# Shaping a minibinder against a DUF3783 protein

The target is a DUF3783 domain-containing protein from Lachnospiraceae, possibly a single domain of it. The binding site consists mostly of loops, with some helix and strand residues.

Target sequence: MGQTVLCFRLSKEKEQAVEIVCRKLGIRQRKVTGGEYNQKLGYLAGIAGFNKEPGASVKGALSGEMLVFSGIDSDGVDAFLAAYKQTGAAPIGLKAVLTPHNVFWSVEQLYQELMKEHVMFQKGF

Starting design, a helical minibinder of 86 residues: SMTRKEKLKKAIKELSKLARKMAKGDPKAVKEFEEIFERYSDDEYILVQAFAKELIFALMDPKLSDEEFDKKLEELEKKYKELVEQ

Co-folded model of the target and the binder:
Amino acid sequence: MGQTVLCFRLSKEKEQAVEIVCRKLGIRQRKVTGGEYNQKLGYLAGIAGFNKEPGASVKGALSGEMLVFSGIDSDGVDAFLAAYKQTGAAPIGLKAVLTPHNVFWSVEQLYQELMKEHVMFQKGF
Amino acid sequence: SMTRKEKLKKAIKELSKLARKMAKGDPKAVKEFEEIFERYSDDEYILVQAFAKELIFALMDPKLSDEEFDKKLEELEKKYKELVEQ
Repeated sequence: MGQTVLCFRLSKEKEQAVEIVCRKLGIRQRKVTGGEYNQKLGYLAGIAGFNKEPGASVKGALSGEMLVFSGIDSDGVDAFLAAYKQTGAAPIGLKAVLTPHNVFWSVEQLYQELMKEHVMFQKGF
Repeated sequence: SMTRKEKLKKAIKELSKLARKMAKGDPKAVKEFEEIFERYSDDEYILVQAFAKELIFALMDPKLSDEEFDKKLEELEKKYKELVEQ
């Protein structure tokens, strides 16, 4: 029951689609606000020992949308994405799974890393 | 100065202690854990990295009760202490 999807900067339509899928699959949805983008992912995911950092993120720290899956294995991620596709909402391009390394990263740090990987993949065409 | 094997055993003890503190909500333990994780990032310390990752996975596992978590940590400590001796 500790399965969580963290949502960042989703449009209303995409956020509603995630809500439908999370409700169907019994996954908790957390809608992360812009002031929380300086926080560690482990804190936002509710992992024991991770405390809120002081301060707040500046507006615009993320330039786009992102999803982070916490406590969800590869089969669960596949099921989520299949159900999300069935809602008809447009795809969410940046997705990550919470790992022992990125659990220590801030939202901003993860976003920058995913952006680097995304750009490198497109250049490989 | 400590031997490589002694450094590995010390790191295993420290990470185990910190993982238990993290499970109890100790606010300083995450930073200390992260510092050790970074300190032992070289390939020669791959056993410390693997152990740290397994501890974090156990902390992140929503299905483990407190009792199951404690048992998992005991099993992991035993496993990695044995691997260091090989």

The site includes the target's Gly46 to Asn51 loop, the stretch from Leu98 to Phe104, and the N-terminus together with Ser70 and Gly71. All structures and outcomes here are computed predictions, and no binding has been measured. Each round mutates the parent sequence, meaning the best design so far, and is compared with it.

## Helix 2 and its neighbours

Round 1 changes valine 30 to proline and glutamate 34 to serine, and ranks far worse. In the parent sequence, both helix 2 residues lie against target Phe104, while Val30 also meets target Gly49 and Phe50, and Glu34 forms a salt bridge with target Lys40. The variant cannot be placed reliably. Proline may distort the helix and serine cannot supply the charge, but their effects are not separated.

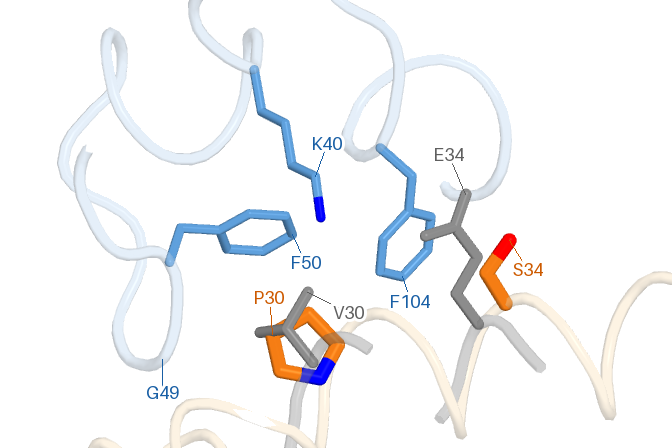
Valine 30 to proline and glutamate 34 to serine, with old side chains gray, new ones orange, and target Lys40, Gly49, Phe50 and Phe104 blue. The close-ups each come from a single predicted structure, whose polar contacts are dashed; the text counts only contacts that most of the models share.

Round 2, proline 27 to serine, comes out far ahead in the prediction. At the start of helix 2, proline only grazes target Asn51, whereas serine settles against it. A small polar side chain plausibly suits this amide neighbour, and the backbone may also gain freedom. Ser27 is carried forward.

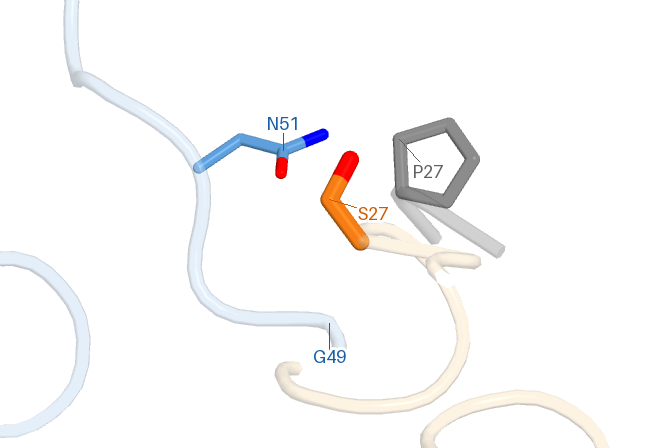
Proline 27 to serine, beside target Gly49 and Asn51.

Round 3 takes methionine 22 to serine and glutamate 34 to aspartate, and is predicted to be severely damaging. Met22, in helix 1, rests on target Phe50 and shares a backbone hydrogen bond with target Gly49. No dependable complex emerges for the variant. Its shorter side chains may fail to reach Phe50 and Lys40 on the target.

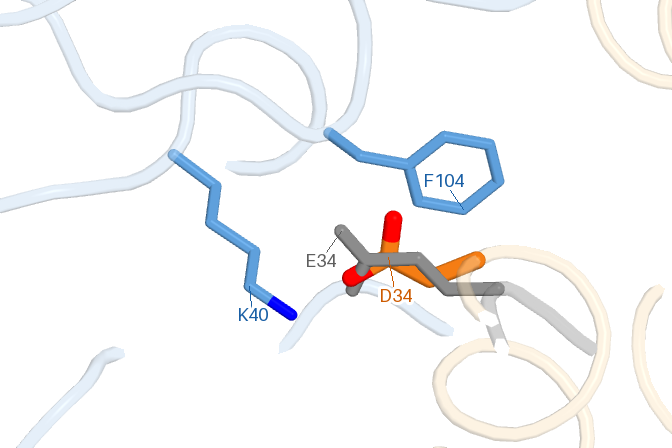
Glutamate 34 to aspartate, with target Lys40 and Phe104.

## Helices 2 and 3 around target Pro100 and Phe104

Round 4 combines lysine 28 to glutamate, phenylalanine 37 to leucine and methionine 60 to glutamine, and is far inferior by the score. Position 28 stays off the interface, while position 37 shifts from target His101 and Phe104 to Pro100. In helix 3, Gln60 keeps target Ile47 but trades Leu98 and Thr99 for a hydrogen bond to Ser70. Contacts with target Asn51 and Lys40 also disappear, suggesting a wider disturbance.

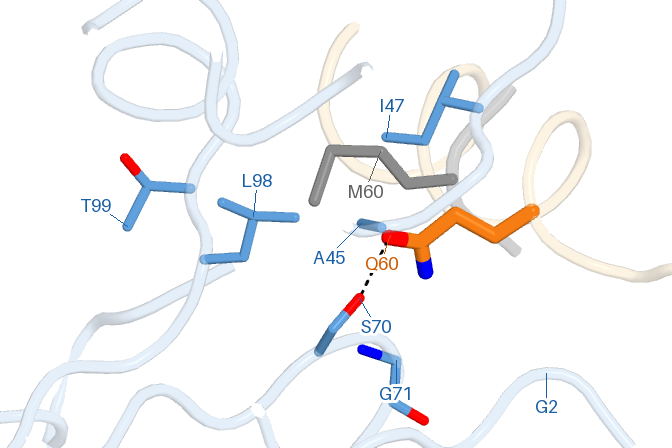
Methionine 60 to glutamine, among target Ile47, Ser70, Leu98 and Thr99.

Round 5 changes aspartate 26 to threonine, serine 27 to asparagine, phenylalanine 37 to arginine and isoleucine 56 to phenylalanine. It falls far behind, with no trustworthy placement. In the parent sequence, Phe37 and Ile56 together cover target Pro100, His101 and Phe104. Added charge and bulk may fit this largely nonpolar patch poorly, though giving up Ser27 could matter too.

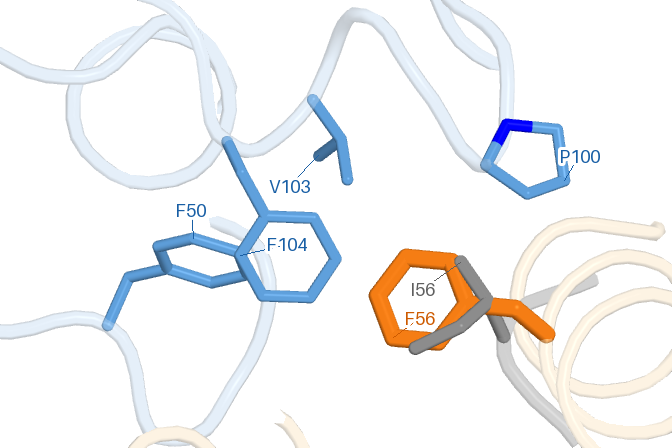
Isoleucine 56 to phenylalanine, near target Phe50, Pro100, Val103 and Phe104.

In round 6, glutamine 49 to phenylalanine and methionine 60 to glutamine together rank far worse. The new ring on helix 3 meets target His101, and Gln60 again hydrogen-bonds to target Ser70. However, binder Phe37 and Ile56 both leave target Phe104, and Lys53 leaves target His101. These losses may outweigh the local gains.

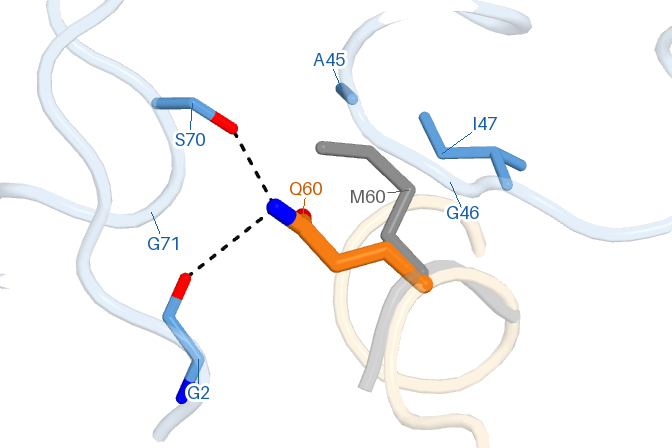
Methionine 60 to glutamine near target Ile47 and Ser70, with the old binder overlaid on the new pose.

Round 7 changes phenylalanine 33 to methionine and isoleucine 56 to leucine, and is predicted to be advantageous. Met33 lies against target Phe104, which Phe33 only brushes in the parent sequence, and Leu56 retains target Pro100 and Phe104. Binder Met60 gains target Val103, although Met22 loses its backbone hydrogen bond and Phe37 loses target His101. Reshaping the hydrophobic surface may improve the fit, and both mutations are kept.

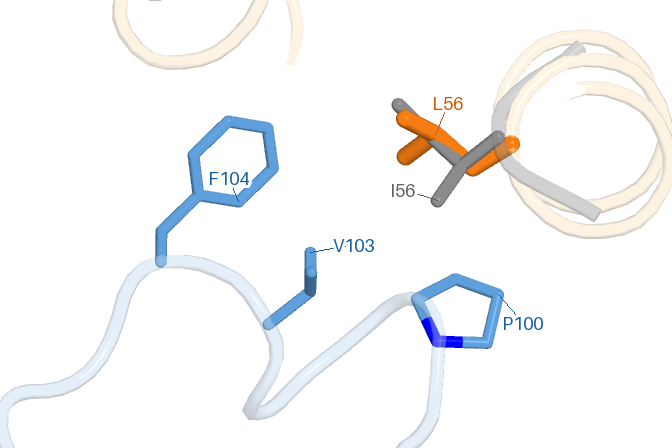
Isoleucine 56 to leucine, with target Pro100, Val103 and Phe104.

Round 8 brings phenylalanine 37 to leucine, methionine 60 to glutamine and glutamate 74 to aspartate, and ranks better. Phe37 has no stable target partner by now, whereas Leu37 reaches target Phe104. Gln60 keeps target Ile47 and exchanges its other packing for hydrogen bonds to target Ser70 and, backbone to backbone, Gly2. Position 74, in helix 4, stays off the target. All three are kept, despite lost contacts with target Asn51 and Lys40.

Leu37 and Gln60 also appear in round 4, with the opposite outcome. Their value may depend on Met33 and Leu56, although the third mutation differs as well.

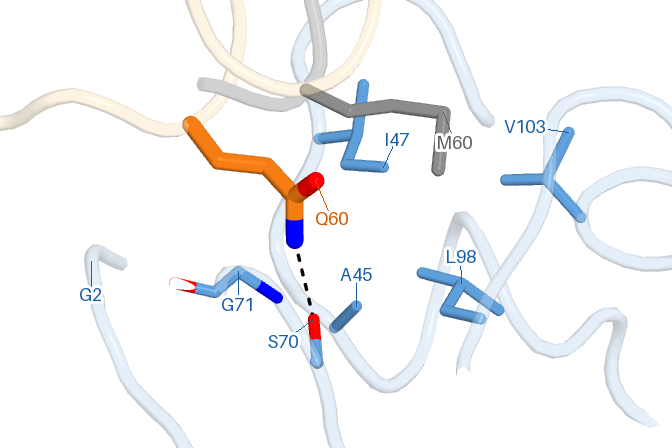
Methionine 60 to glutamine, with target Gly2, Ile47, Ser70, Leu98 and Val103.

## The binder's loops and adjoining helices

Round 9, aspartate 43 to glutamate, is predicted to be tolerated, leaving the rank about the same. Neither version of this loop residue holds a contact with the target, and the charge is conserved. The parent sequence keeps Asp43.

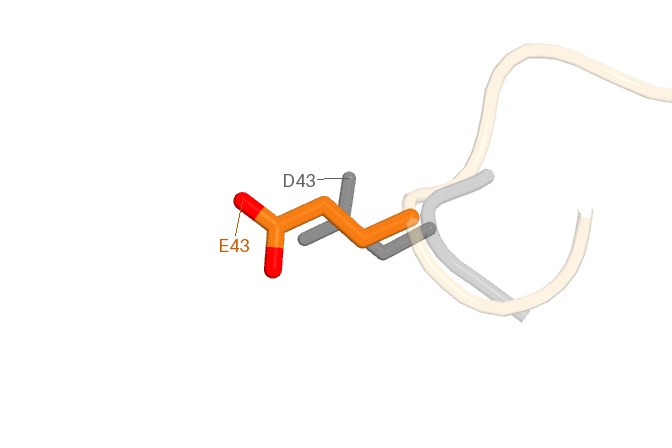
Aspartate 43 to glutamate, with no target residue near enough to draw.

Round 10 changes methionine 33 to isoleucine, leucine 37 to serine and proline 62 to asparagine, and comes out far behind. Ile33 still touches target Phe104, but Ser37 loses it, and Asn62 gives up target Gly2 for a faint contact with Met1. Binder Glu34 regains its salt bridge, which does not rescue the design. Reduced hydrophobic cover on Phe104 is one plausible cause.

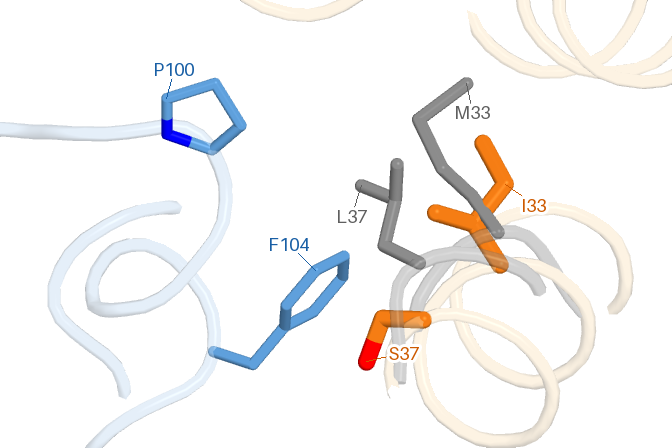
Methionine 33 to isoleucine and leucine 37 to serine, beside target Pro100 and Phe104.

Round 11 combines alanine 23 to glutamate, glycine 25 to leucine, glutamate 34 to glutamine and leucine 37 to isoleucine. It is greatly inferior by the score, and its position on the target is uncertain. The small Ala23 and Gly25 skim target Ala48 and Gly49, where larger residues may not fit. The other two mutations both alter partners of target Phe104.

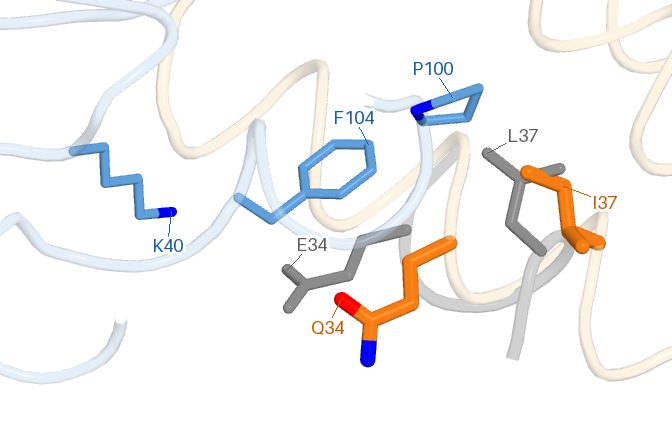
Glutamate 34 to glutamine and leucine 37 to isoleucine, overlaid on the earlier pose near target Lys40, Pro100 and Phe104.

In round 12, methionine 22 to alanine, glutamate 34 to aspartate and valine 84 to phenylalanine are predicted to be highly damaging. In the parent sequence, Met22 lightly touches target Ile47 through Phe50, Glu34 rests on target Phe104, and Val84 lies off the interface. Shortening the first two may remove support, but without a reliable complex the cause stays open.

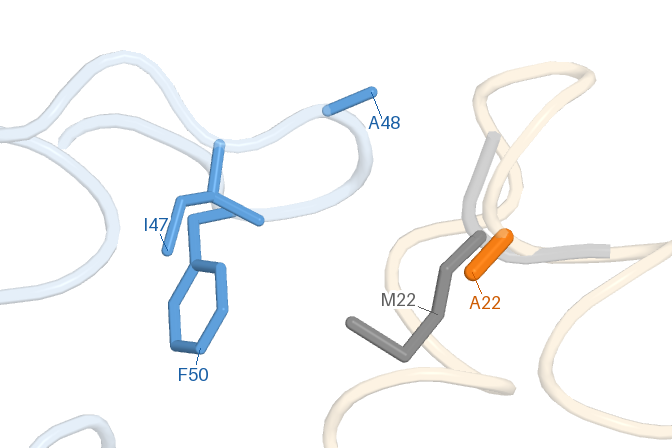
Methionine 22 to alanine, overlaid on the earlier pose beside target Ile47, Ala48 and Phe50.

## Helix 3 and its flanking loops

Round 13 changes aspartate 42 to glutamate, glutamine 49 to phenylalanine, lysine 53 to leucine and phenylalanine 57 to asparagine, and comes out ahead. The longer Glu42 reaches from its loop to hydrogen-bond with target His101, which Phe49 also lies against. Leu53 keeps target Pro100, while Asn57 largely withdraws from target Gly71 through Asp73. Binder Met22 and Ser27 re-engage the target's Gly49 to Asn51 segment.

All four mutations are kept. Enclosing His101 may explain the gain, though round 6 shows that Phe49 does not guarantee one.

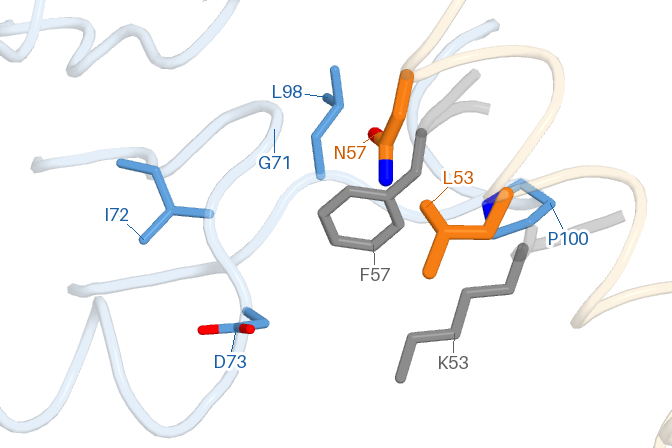
Phenylalanine 57 to asparagine and lysine 53 to leucine, with target Gly71, Ile72, Asp73 and Pro100.

Round 14 takes alanine 23 to tyrosine, leucine 56 to lysine and leucine 59 to tyrosine, and ranks far worse. Leu56 sits among target Ile47, Pro100 and Val103, while Leu59 meets target Ile47 and Ala48. The variant finds no convincing arrangement. Burying lysine among nonpolar residues is probably costly, and the tyrosines may crowd the target loop.

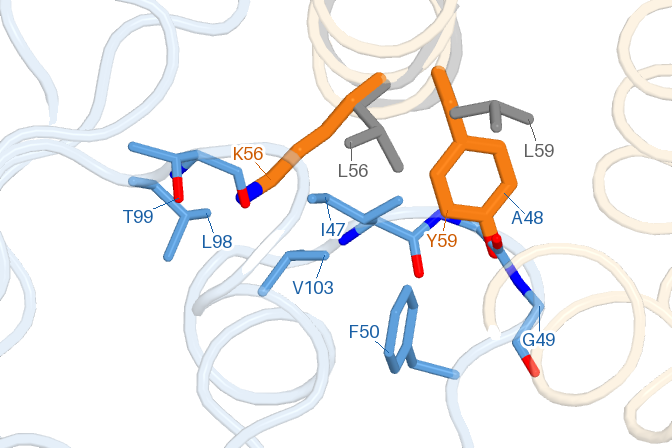
Leucine 56 to lysine and leucine 59 to tyrosine, overlaid on the earlier pose near target Ile47, Ala48 and Val103.

Round 15 changes methionine 22 to phenylalanine, glutamate 34 to arginine, leucine 53 to tryptophan and leucine 56 to arginine. The prediction puts it far behind and leaves the complex unresolved. Larger rings replace the partners of target Phe50 and Pro100. Arg56 would bring charge into a nonpolar patch, and Arg34 could repel target Lys40, so several causes are possible.

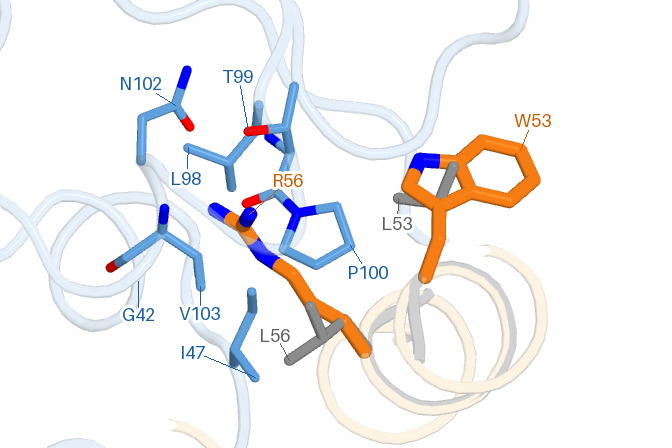
Leucine 56 to arginine and leucine 53 to tryptophan, overlaid on the earlier pose near target Ile47, Pro100 and Val103.

Round 16, lysine 63 to histidine, ranks about level with the parent sequence. This loop position goes from grazing target Met1 to resting on it and hydrogen-bonding to its backbone. The added contacts bring no clear benefit, perhaps because a chain terminus tends to be mobile. Lys63 stays.

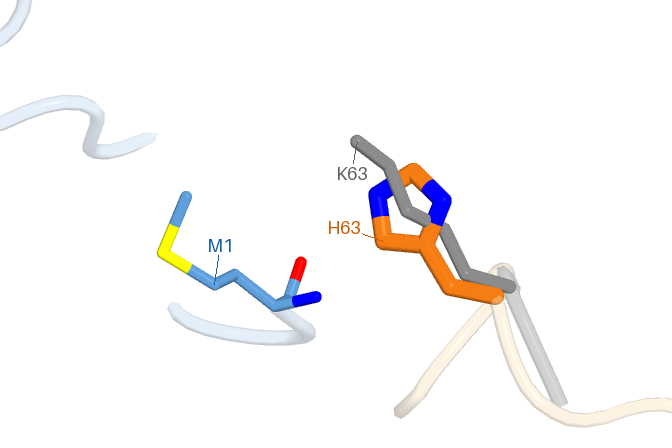
Lysine 63 to histidine, beside target Met1.

## Across the site, from target Asn51 to His101

Round 17 combines serine 27 to glutamate, phenylalanine 49 to glutamine and leucine 53 to alanine, and is inferior by the score. Glu27 preserves the hydrogen bond to target Asn51 but sits near the target's like-charged Glu53. Binder Ala53 still touches target Pro100, while Gln49 and Glu42 both lose target His101. Either repulsion or the uncovered histidine could explain the decline.

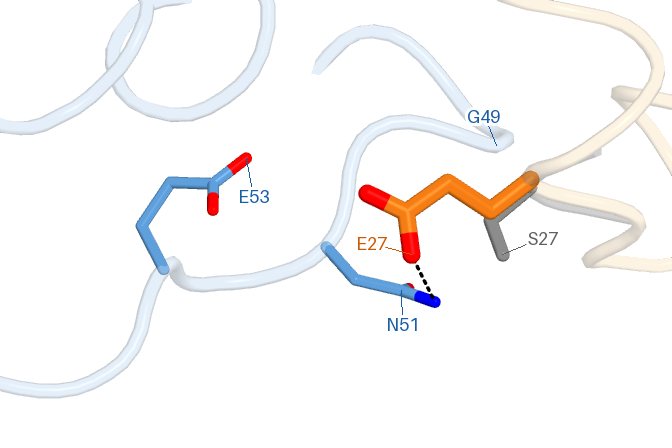
Serine 27 to glutamate, with target Gly49, Asn51 and Glu53.

Round 18 changes alanine 23 to valine, leucine 37 to methionine, leucine 53 to phenylalanine and leucine 56 to alanine, and is predicted to be strongly damaging. Positions 23 and 53 keep their partners, but Met37 trades target Phe104 for a backbone hydrogen bond with His101. Ala56 loses target Pro100 and Val103 and scarcely reaches Ile47, probably leaving a gap. Binder Glu42 also releases target His101.

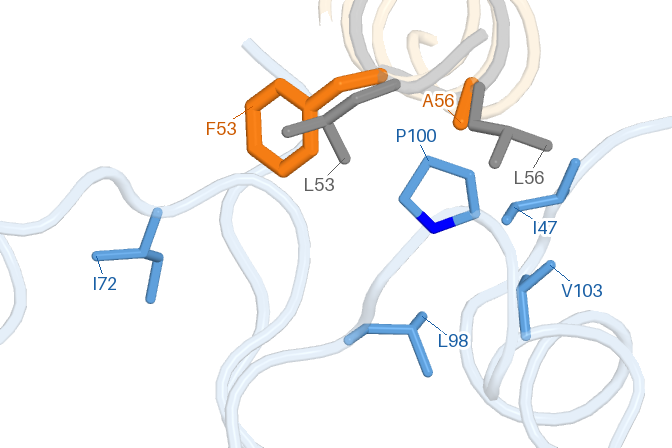
Leucine 53 to phenylalanine and leucine 56 to alanine, among target Ile47, Pro100 and Val103.

In round 19, methionine 22 to phenylalanine, valine 30 to leucine, glutamate 42 to lysine and leucine 56 to phenylalanine rank far worse. No credible placement results. Three hydrophobic residues that already meet the target all grow, which may cause crowding around target Phe50 and Val103. Lysine also cannot accept a hydrogen bond from target His101 as glutamate can.

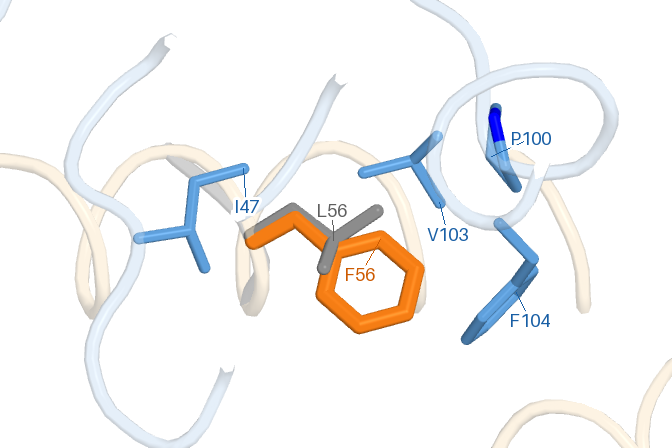
Leucine 56 to phenylalanine, overlaid on the earlier pose near target Ile47, Pro100, Val103 and Phe104.

## The whole interface

The best design comes from round 13 and ranks far better than the start, with a confidently predicted interface. It accumulates the mutations of rounds 2, 7, 8 and 13.

Final sequence: SMTRKEKLKKAIKELSKLARKMAKGDSKAVKEMEEILERYSEDEYILVFAFALELLNALQDPKLSDEEFDKKLDELEKKYKELVEQ

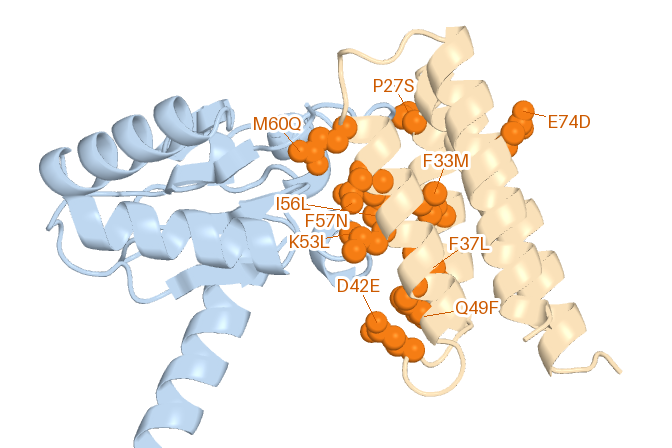
The final complex, with the target pale blue, the binder pale orange, and side chains that differ from the start as orange spheres.

The predictions favor a hydrophobic centre built from moderately sized side chains. Binder Val30, Met33 and Leu37 surround target Phe104, joined by Glu34, which no longer makes its salt bridge. Ala52 and Leu53 cover target Pro100, and Leu56 fits among target Ile47, Pro100 and Val103. Met22 and Leu59 combine nonpolar packing with backbone hydrogen bonds to target Gly49 and Ala48, respectively.

Around that centre they favor hydrogen-bonding partners: a small Ser27 at target Asn51, a long acidic Glu42 with aromatic Phe49 at target His101, and, in this background, Gln60 at target Gly2, Thr4 and Ser70. Only the benefit of Ser27 is isolated by a single mutation.

The predictions disfavor designs with charged, aromatic or tiny residues at binder position 56, serine or arginine at 37, proline or leucine at 30, or any of the tested replacements for Met22 and Glu34. These warnings all come from combined mutations, so they mark likely risks. Overall, the modelled target prefers a binder that covers its nonpolar patch without crowding it and places polar groups where they find a partner.